The target is an HNH endonuclease from Streptomyces.

Target sequence: MPTAEYEYKAAHKRVVEAKGPASHKPCQFCGTFAAEWSYNHQDPAEVYRDGYLWSENTAYYMPLCKRDHRAYDRAFRQHGKPVLAAVADALTEAGQQRYDEEHREAVKALTLDRWRVRETGLGYLSPEESAAIAGGHR

Starting minibinder sequence: QSDSDWTEEEKLDKIAELLSIYSKKEKHTPKLREFIARAIRMVLGGQADEEDFEEFLEELENFQ

Predicted complex (target, then binder):
Amino acid sequence: MPTAEYEYKAAHKRVVEAKGPASHKPCQFCGTFAAEWSYNHQDPAEVYRDGYLWSENTAYYMPLCKRDHRAYDRAFRQHGKPVLAAVADALTEAGQQRYDEEHREAVKALTLDRWRVRETGLGYLSPEESAAIAGGHR
Amino acid sequence: QSDSDWTEEEKLDKIAELLSIYSKKEKHTPKLREFIARAIRMVLGGQADEEDFEEFLEELENFQ
Repeated sequence: MPTAEYEYKAAHKRVVEAKGPASHKPCQFCGTFAAEWSYNHQDPAEVYRDGYLWSENTAYYMPLCKRDHRAYDRAFRQHGKPVLAAVADALTEAGQQRYDEEHREAVKALTLDRWRVRETGLGYLSPEESAAIAGGHR
Repeated sequence: QSDSDWTEEEKLDKIAELLSIYSKKEKHTPKLREFIARAIRMVLGGQADEEDFEEFLEELENFQ
């Protein structure tokens, strides 16, 4: 019979097989590059065995950066499921704040560049620059 | 603009204190949830010093 550790790792491997590496995705909360698939603790059929907690259903895994994964899991371990929605909100808001600060600096830089380009007649916003100014990290 | 010298681990400890009080509330109303999320965000962002943190704890304990 497979150990709980083996089953836990196999579940995460199935997520990677189904949805690709988490590192190719933005962190669900803050929008930076994710590092790992993180169980969201919402599966009614979750498995707890030998200190390991996992879901067999890939839909309950979210891509998170290491910082947000650690904060989310620690909150779960210490306070359980009832705090997780507020923690998710906080991590998302912190990520949005960092994005807004970076976006403001990028817009300022692009505004100065556009002013300089109007003087010279050489520039335009690329689709990527337009997306950076207009978009969130989600 | 950071008002604190907390390490990342210390920030997580501060968040755990806030969540301890939050988890004891009988109802997690939208206003309470907004408050705790803002407090955690300010701790994570280095936008709160020790005095701010003590005020967060106090307001949270007394939150209606």

All structures and outcomes here are computed predictions, not measurements, and real binding may differ.

The binder's Glu9, in helix 1, forms salt bridges with the target's Arg70 and Arg74. Can I order E9Q without worrying about losing binding?

Prediction: No, binding likely drops. Gln9 only grazes the target's Arg74, and the salt bridges are gone. Glutamine is about the size of glutamate but neutral, so the missing negative charge is the probable cause. The starting design remains the current lead.

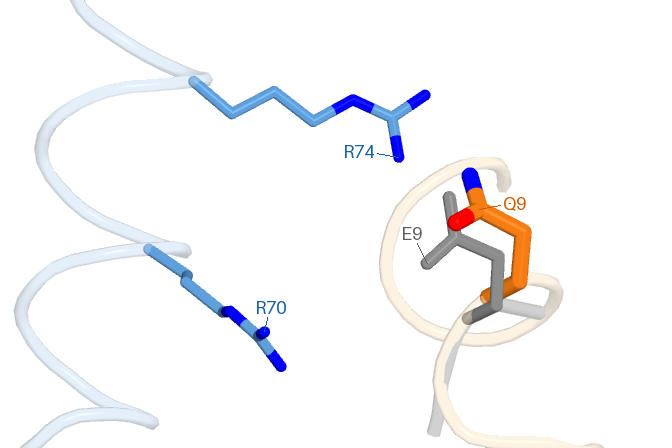
E9Q beside the target's Arg70 and Arg74, with the old side chain gray, the new one orange and target residues blue. Throughout, dashed lines are the polar contacts of just the one model drawn; the text counts only contacts that most of the models share.

Next door, the binder's Glu8 makes a salt bridge with the target's Arg67. Does the E8W candidate enhance binding?

Prediction: No, it is expected to reduce binding sharply. The candidate cannot be placed reliably on the target. Lost charge, the bulk of tryptophan or both could be responsible.

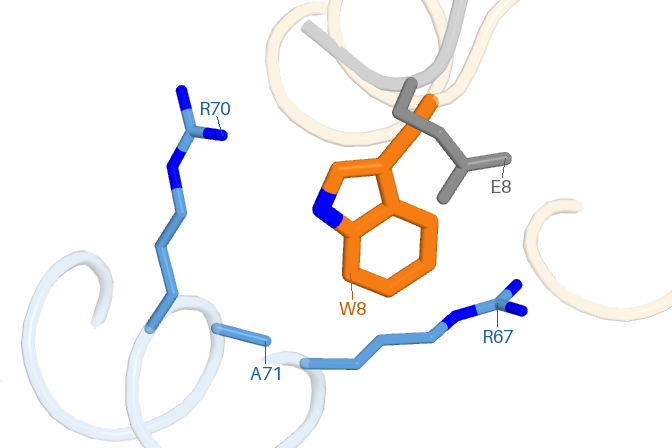
E8W with the target's Arg67, Arg70 and Ala71.

Further along helix 1, the binder's Asp13 pairs its charge with the target's Arg74. Does the D13T candidate hold on to the target more tightly?

Prediction: Seemingly not; its modelled grip loosens greatly. No dependable arrangement of the complex emerges. Threonine can form hydrogen bonds but not a salt bridge, which probably makes it a poor partner for the arginine.

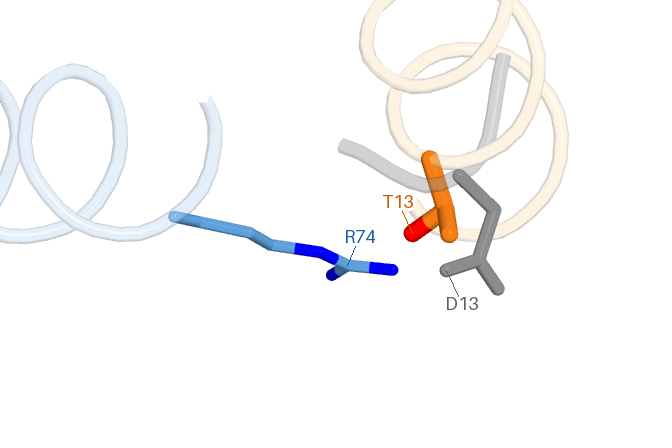
D13T laid onto the earlier design's pose, beside the target's Arg74.

The swap E8Q puts an amide where the binder's Glu8 pairs with the target's Arg67. For binding, is this candidate an upgrade or a downgrade?

Prediction: A large computed downgrade, with the binder's placement left uncertain. Glutamine adds almost no bulk, yet like tryptophan it fares far worse than glutamate. That points to the loss of charge as their shared problem.

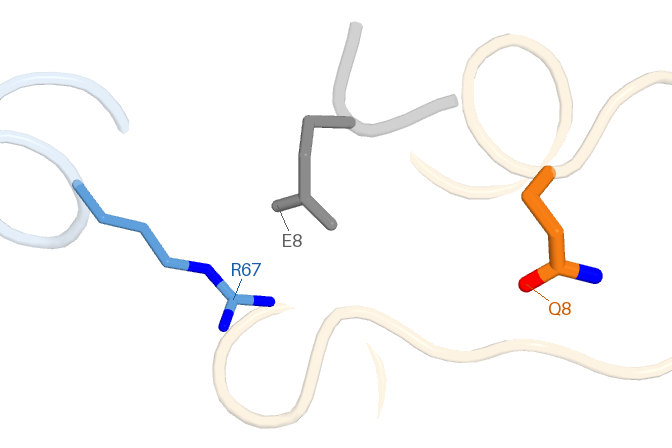
E8Q overlaid on the earlier design's pose, near the target's Arg67.

The binder's Glu34, in helix 2, has no consistent contact with the target. Would the E34K candidate bind more weakly than the current lead, or more strongly?

Prediction: More strongly, most likely. Lys34 has no lasting partner on the target either, so the contacts do not explain the predicted gain. Reversing the charge might act at longer range or within the binder itself. E34K is carried forward.

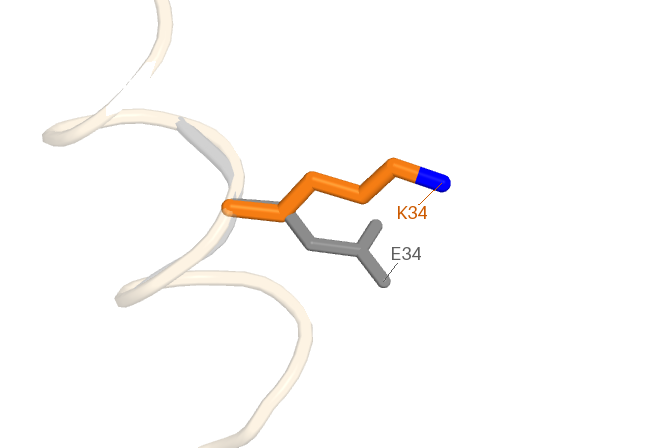
E34K, with no target residue close enough to be drawn.

In the current lead, which now carries Lys34, Glu9 makes a salt bridge with the target's Arg74. Can I order E9A without putting binding at risk?

Prediction: No, binding is expected to drop steeply. Ala9 keeps no regular contact with the target. Alanine lacks both the charge and the reach of glutamate, and together with E9Q this suggests that the position needs an acidic side chain.

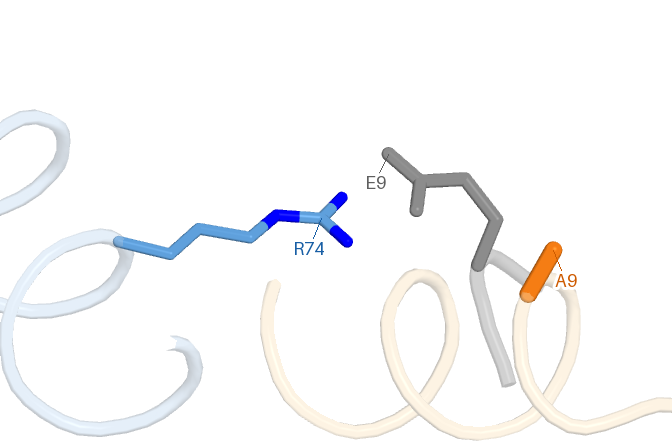
E9A with the target's Arg74.

The binder's Gln47 sits in a loop and hydrogen bonds to the target's Gln97. Does the Q47I candidate enhance binding?

Prediction: No, modelled binding falls a long way. The complex is too uncertain to assign contacts to Ile47. A hydrocarbon side chain cannot form hydrogen bonds, so the swap plausibly removes a useful polar link.

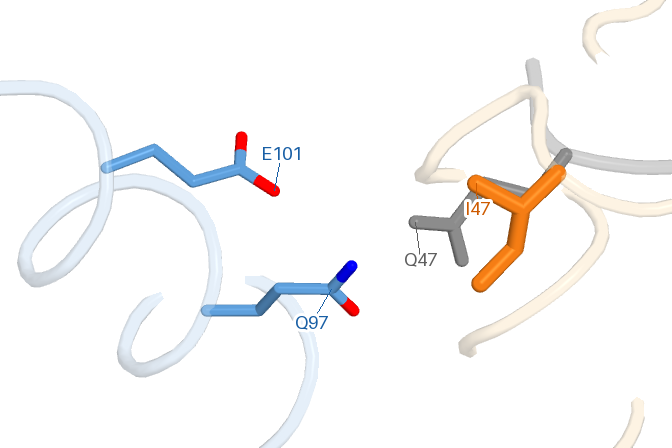
Q47I with the target's Gln97 and Glu101.

Ser23, in the binder's helix 1, just brushes the target's His79 and Val83. Does the S23I candidate grip the target more tightly?

Prediction: Seemingly not; its predicted hold is far looser, and it finds no convincing position on the target. A light contact need not mean there is room to fill. The larger, branched isoleucine may crowd the interface or disturb the binder's own fold.

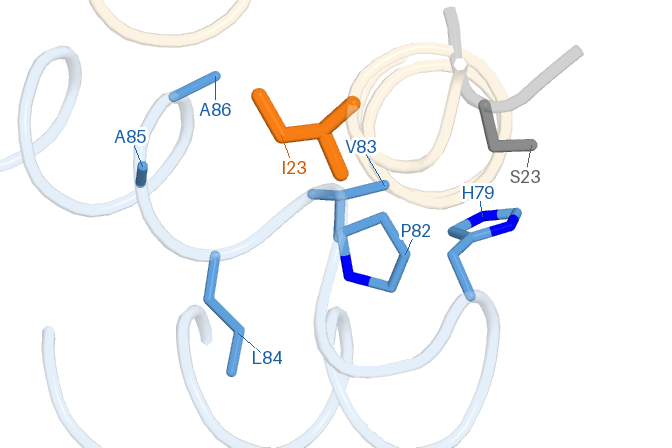
S23I laid onto the earlier design's pose, with the target's His79 and Pro82 through Ala86.

The binder's Ala16, in helix 1, hydrogen bonds through its backbone to the target's His79. Is the A16Y candidate an upgrade or a downgrade for binding?

Prediction: A severe downgrade is expected. No trustworthy bound arrangement is found. A backbone hydrogen bond needs the helix to lie close to the target, and a tyrosine ring may be too large to allow that.

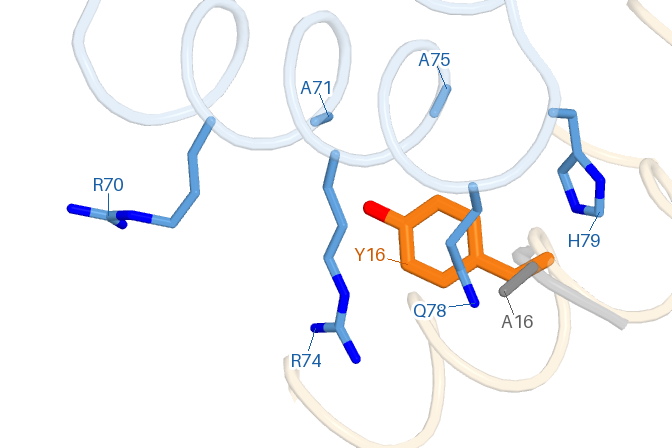
A16Y among the target's Arg70, Ala71, Arg74, Ala75, Gln78 and His79.

In helix 2, the binder's Ile36 makes only glancing contact with the target's Ala86. Would the I36V candidate bind more weakly than the current lead, or more strongly?

Prediction: Stronger binding is expected. Val36 still only skims Ala86, but contacts change elsewhere. The binder's His28 gains a hydrogen bond to the backbone of the target's Pro82, while the binder's Ala37 stops resting against the target's Asp89. The smaller side chain may let helix 2 and the nearby loop settle a little differently. I36V joins E34K in the current lead.

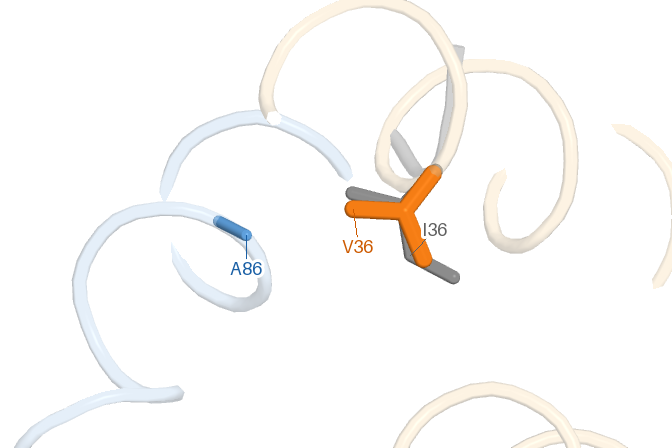
I36V beside the target's Ala86.

One turn along helix 2, the binder's Ile40 lies against the target's Ala90. Can I order I40A without worrying about weaker binding?

Prediction: No, binding is predicted to drop. The binder sits differently on the target, with Ala40 against the target's Val87 and Leu91. Isoleucine's hydrophobic bulk probably supports the earlier fit, and the new contacts do not appear to make up for it.

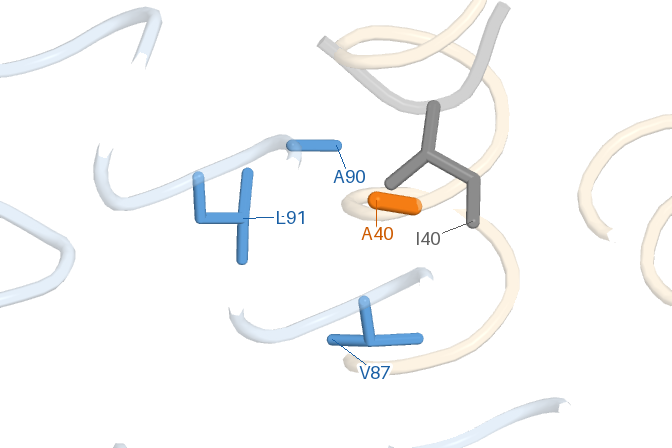
I40A with the target's Val87, Ala90 and Leu91.

The binder's Arg41, also in helix 2, leans on the target's Glu93 and Ala94 and hydrogen bonds to its Gln97. Does the R41Y candidate enhance binding?

Prediction: No, it greatly reduces computed binding and leaves the complex poorly defined. A rigid aromatic ring probably cannot copy the way arginine lies along the target helix while offering a polar tip.

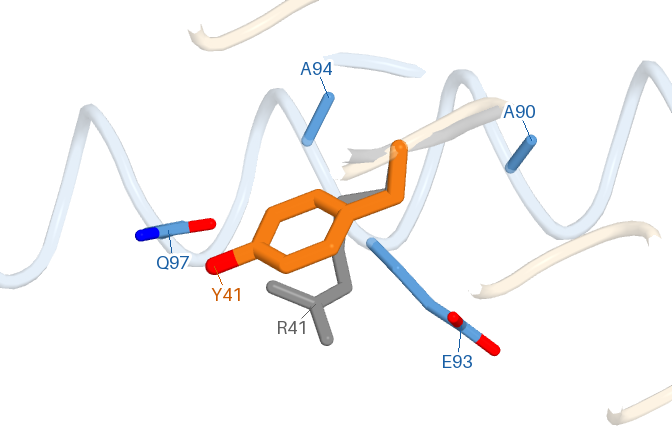
R41Y overlaid on the earlier design's pose, with the target's Ala90, Glu93, Ala94 and Gln97.

In the current lead, Asp13 still forms its salt bridge with the target's Arg74. Does the D13I candidate hold on more tightly?

Prediction: Seemingly not; its expected grip is much weaker, and where it would sit is unclear. Polar threonine and hydrophobic isoleucine both fare badly here, which suggests that the charge matters. Both also branch close to the backbone, so a less stable helix could contribute.

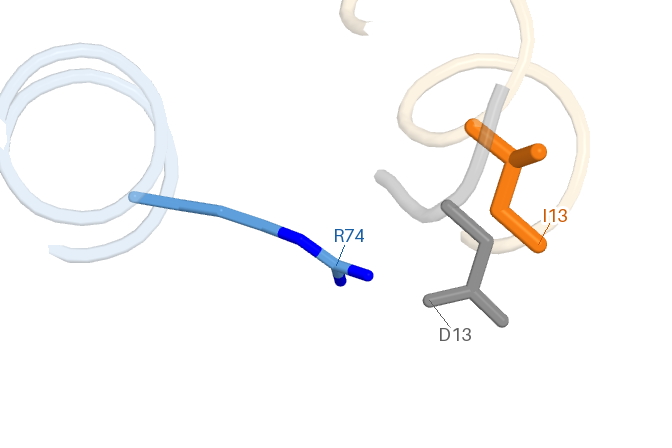
D13I with the target's Arg74.

The binder's Ala16 keeps its backbone hydrogen bond to the target's His79 in the current lead. For binding, is the A16D candidate an upgrade or a downgrade?

Prediction: A modelled upgrade. Asp16 preserves that hydrogen bond and adds a salt bridge with the target's Arg74. Unlike tyrosine, aspartate seems compact enough to fit, and its charge complements the arginine. A16D is carried forward with E34K and I36V.

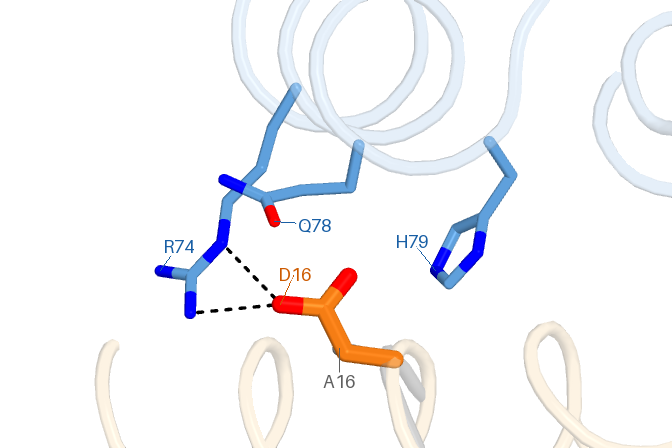
A16D with the target's Arg74, Gln78 and His79.

The swap Q47E places an acid where the binder's loop residue Gln47 hydrogen bonds to the target's Gln97. Would this candidate bind more weakly than the current lead, or more strongly?

Prediction: Probably neither; predicted binding is roughly equal. Glu47 maintains the hydrogen bond. Set beside Q47I, this suggests that hydrogen bonding matters more here than charge. The current lead keeps Gln47.

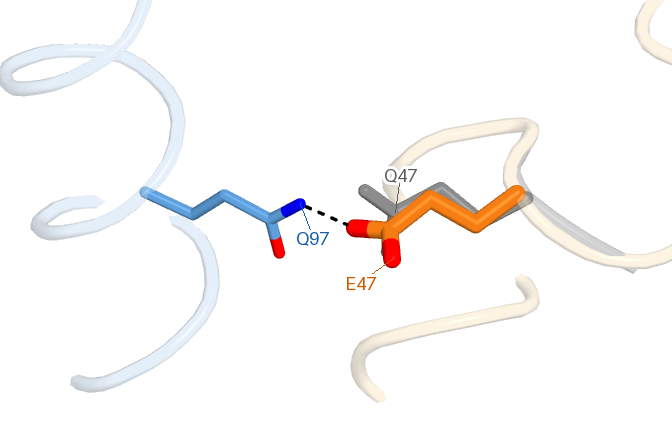
Q47E beside the target's Gln97.

The binder's Arg41 still rests on the target's Glu93 and Ala94 and hydrogen bonds to its Gln97. Can I order R41I without fear of losing binding?

Prediction: No, binding is expected to fall. Ile41 nestles against the target's Ala90 and Glu93, but the contacts with Ala94 and Gln97 are lost. The setback is milder than with tyrosine, though both swaps suggest that this site prefers arginine's flexible reach and charged, hydrogen-bonding tip.

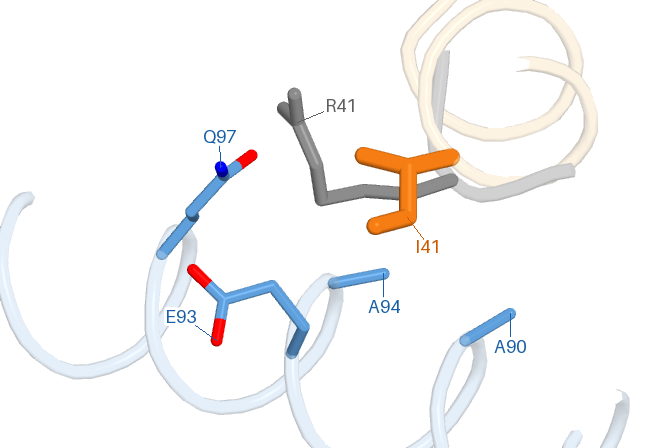
R41I with the target's Ala90, Glu93, Ala94 and Gln97.

The best design in the series is E34K+I36V+A16D. Its predicted binding is far better than that of the start, and its interface is modelled with confidence.

Final sequence: QSDSDWTEEEKLDKIDELLSIYSKKEKHTPKLRKFVARAIRMVLGGQADEEDFEEFLEELENFQ

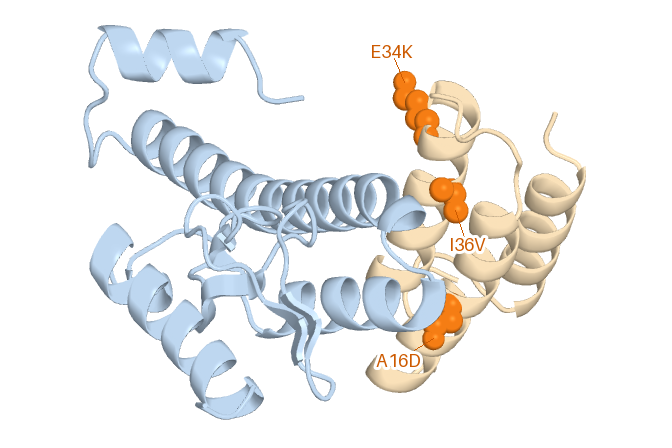
The whole final complex, with the target pale blue, the binder pale orange and the side chains changed by E34K+I36V+A16D as orange spheres.

Against this target, the predictions favor acidic side chains on the binder's helix 1 facing the target's arginines: Glu8 for Arg67, Glu9 for Arg70 and Arg74, and Asp13 and Asp16 for Arg74. The binder's Leu12, Leu19 and Tyr22 supply packing, and its Arg33 pairs with the target's Asp89, though no candidate tests these positions.

On the binder's helix 2, the predictions favor hydrophobic bulk at position 40 against the target's Ala90, and arginine at 41 to reach the target's Gln97. Binder loop position 47 suits a hydrogen-bonding partner for that same glutamine, either Gln or Glu. Lys34 and Val36 are also preferred in the binder, apparently for indirect reasons. The binder changes to avoid, on these predictions, are removing the charge at 8, 9 or 13, adding large side chains at 16 or 23, shrinking 40 to alanine, and putting hydrophobic or aromatic residues at 41 or a hydrophobic one at 47.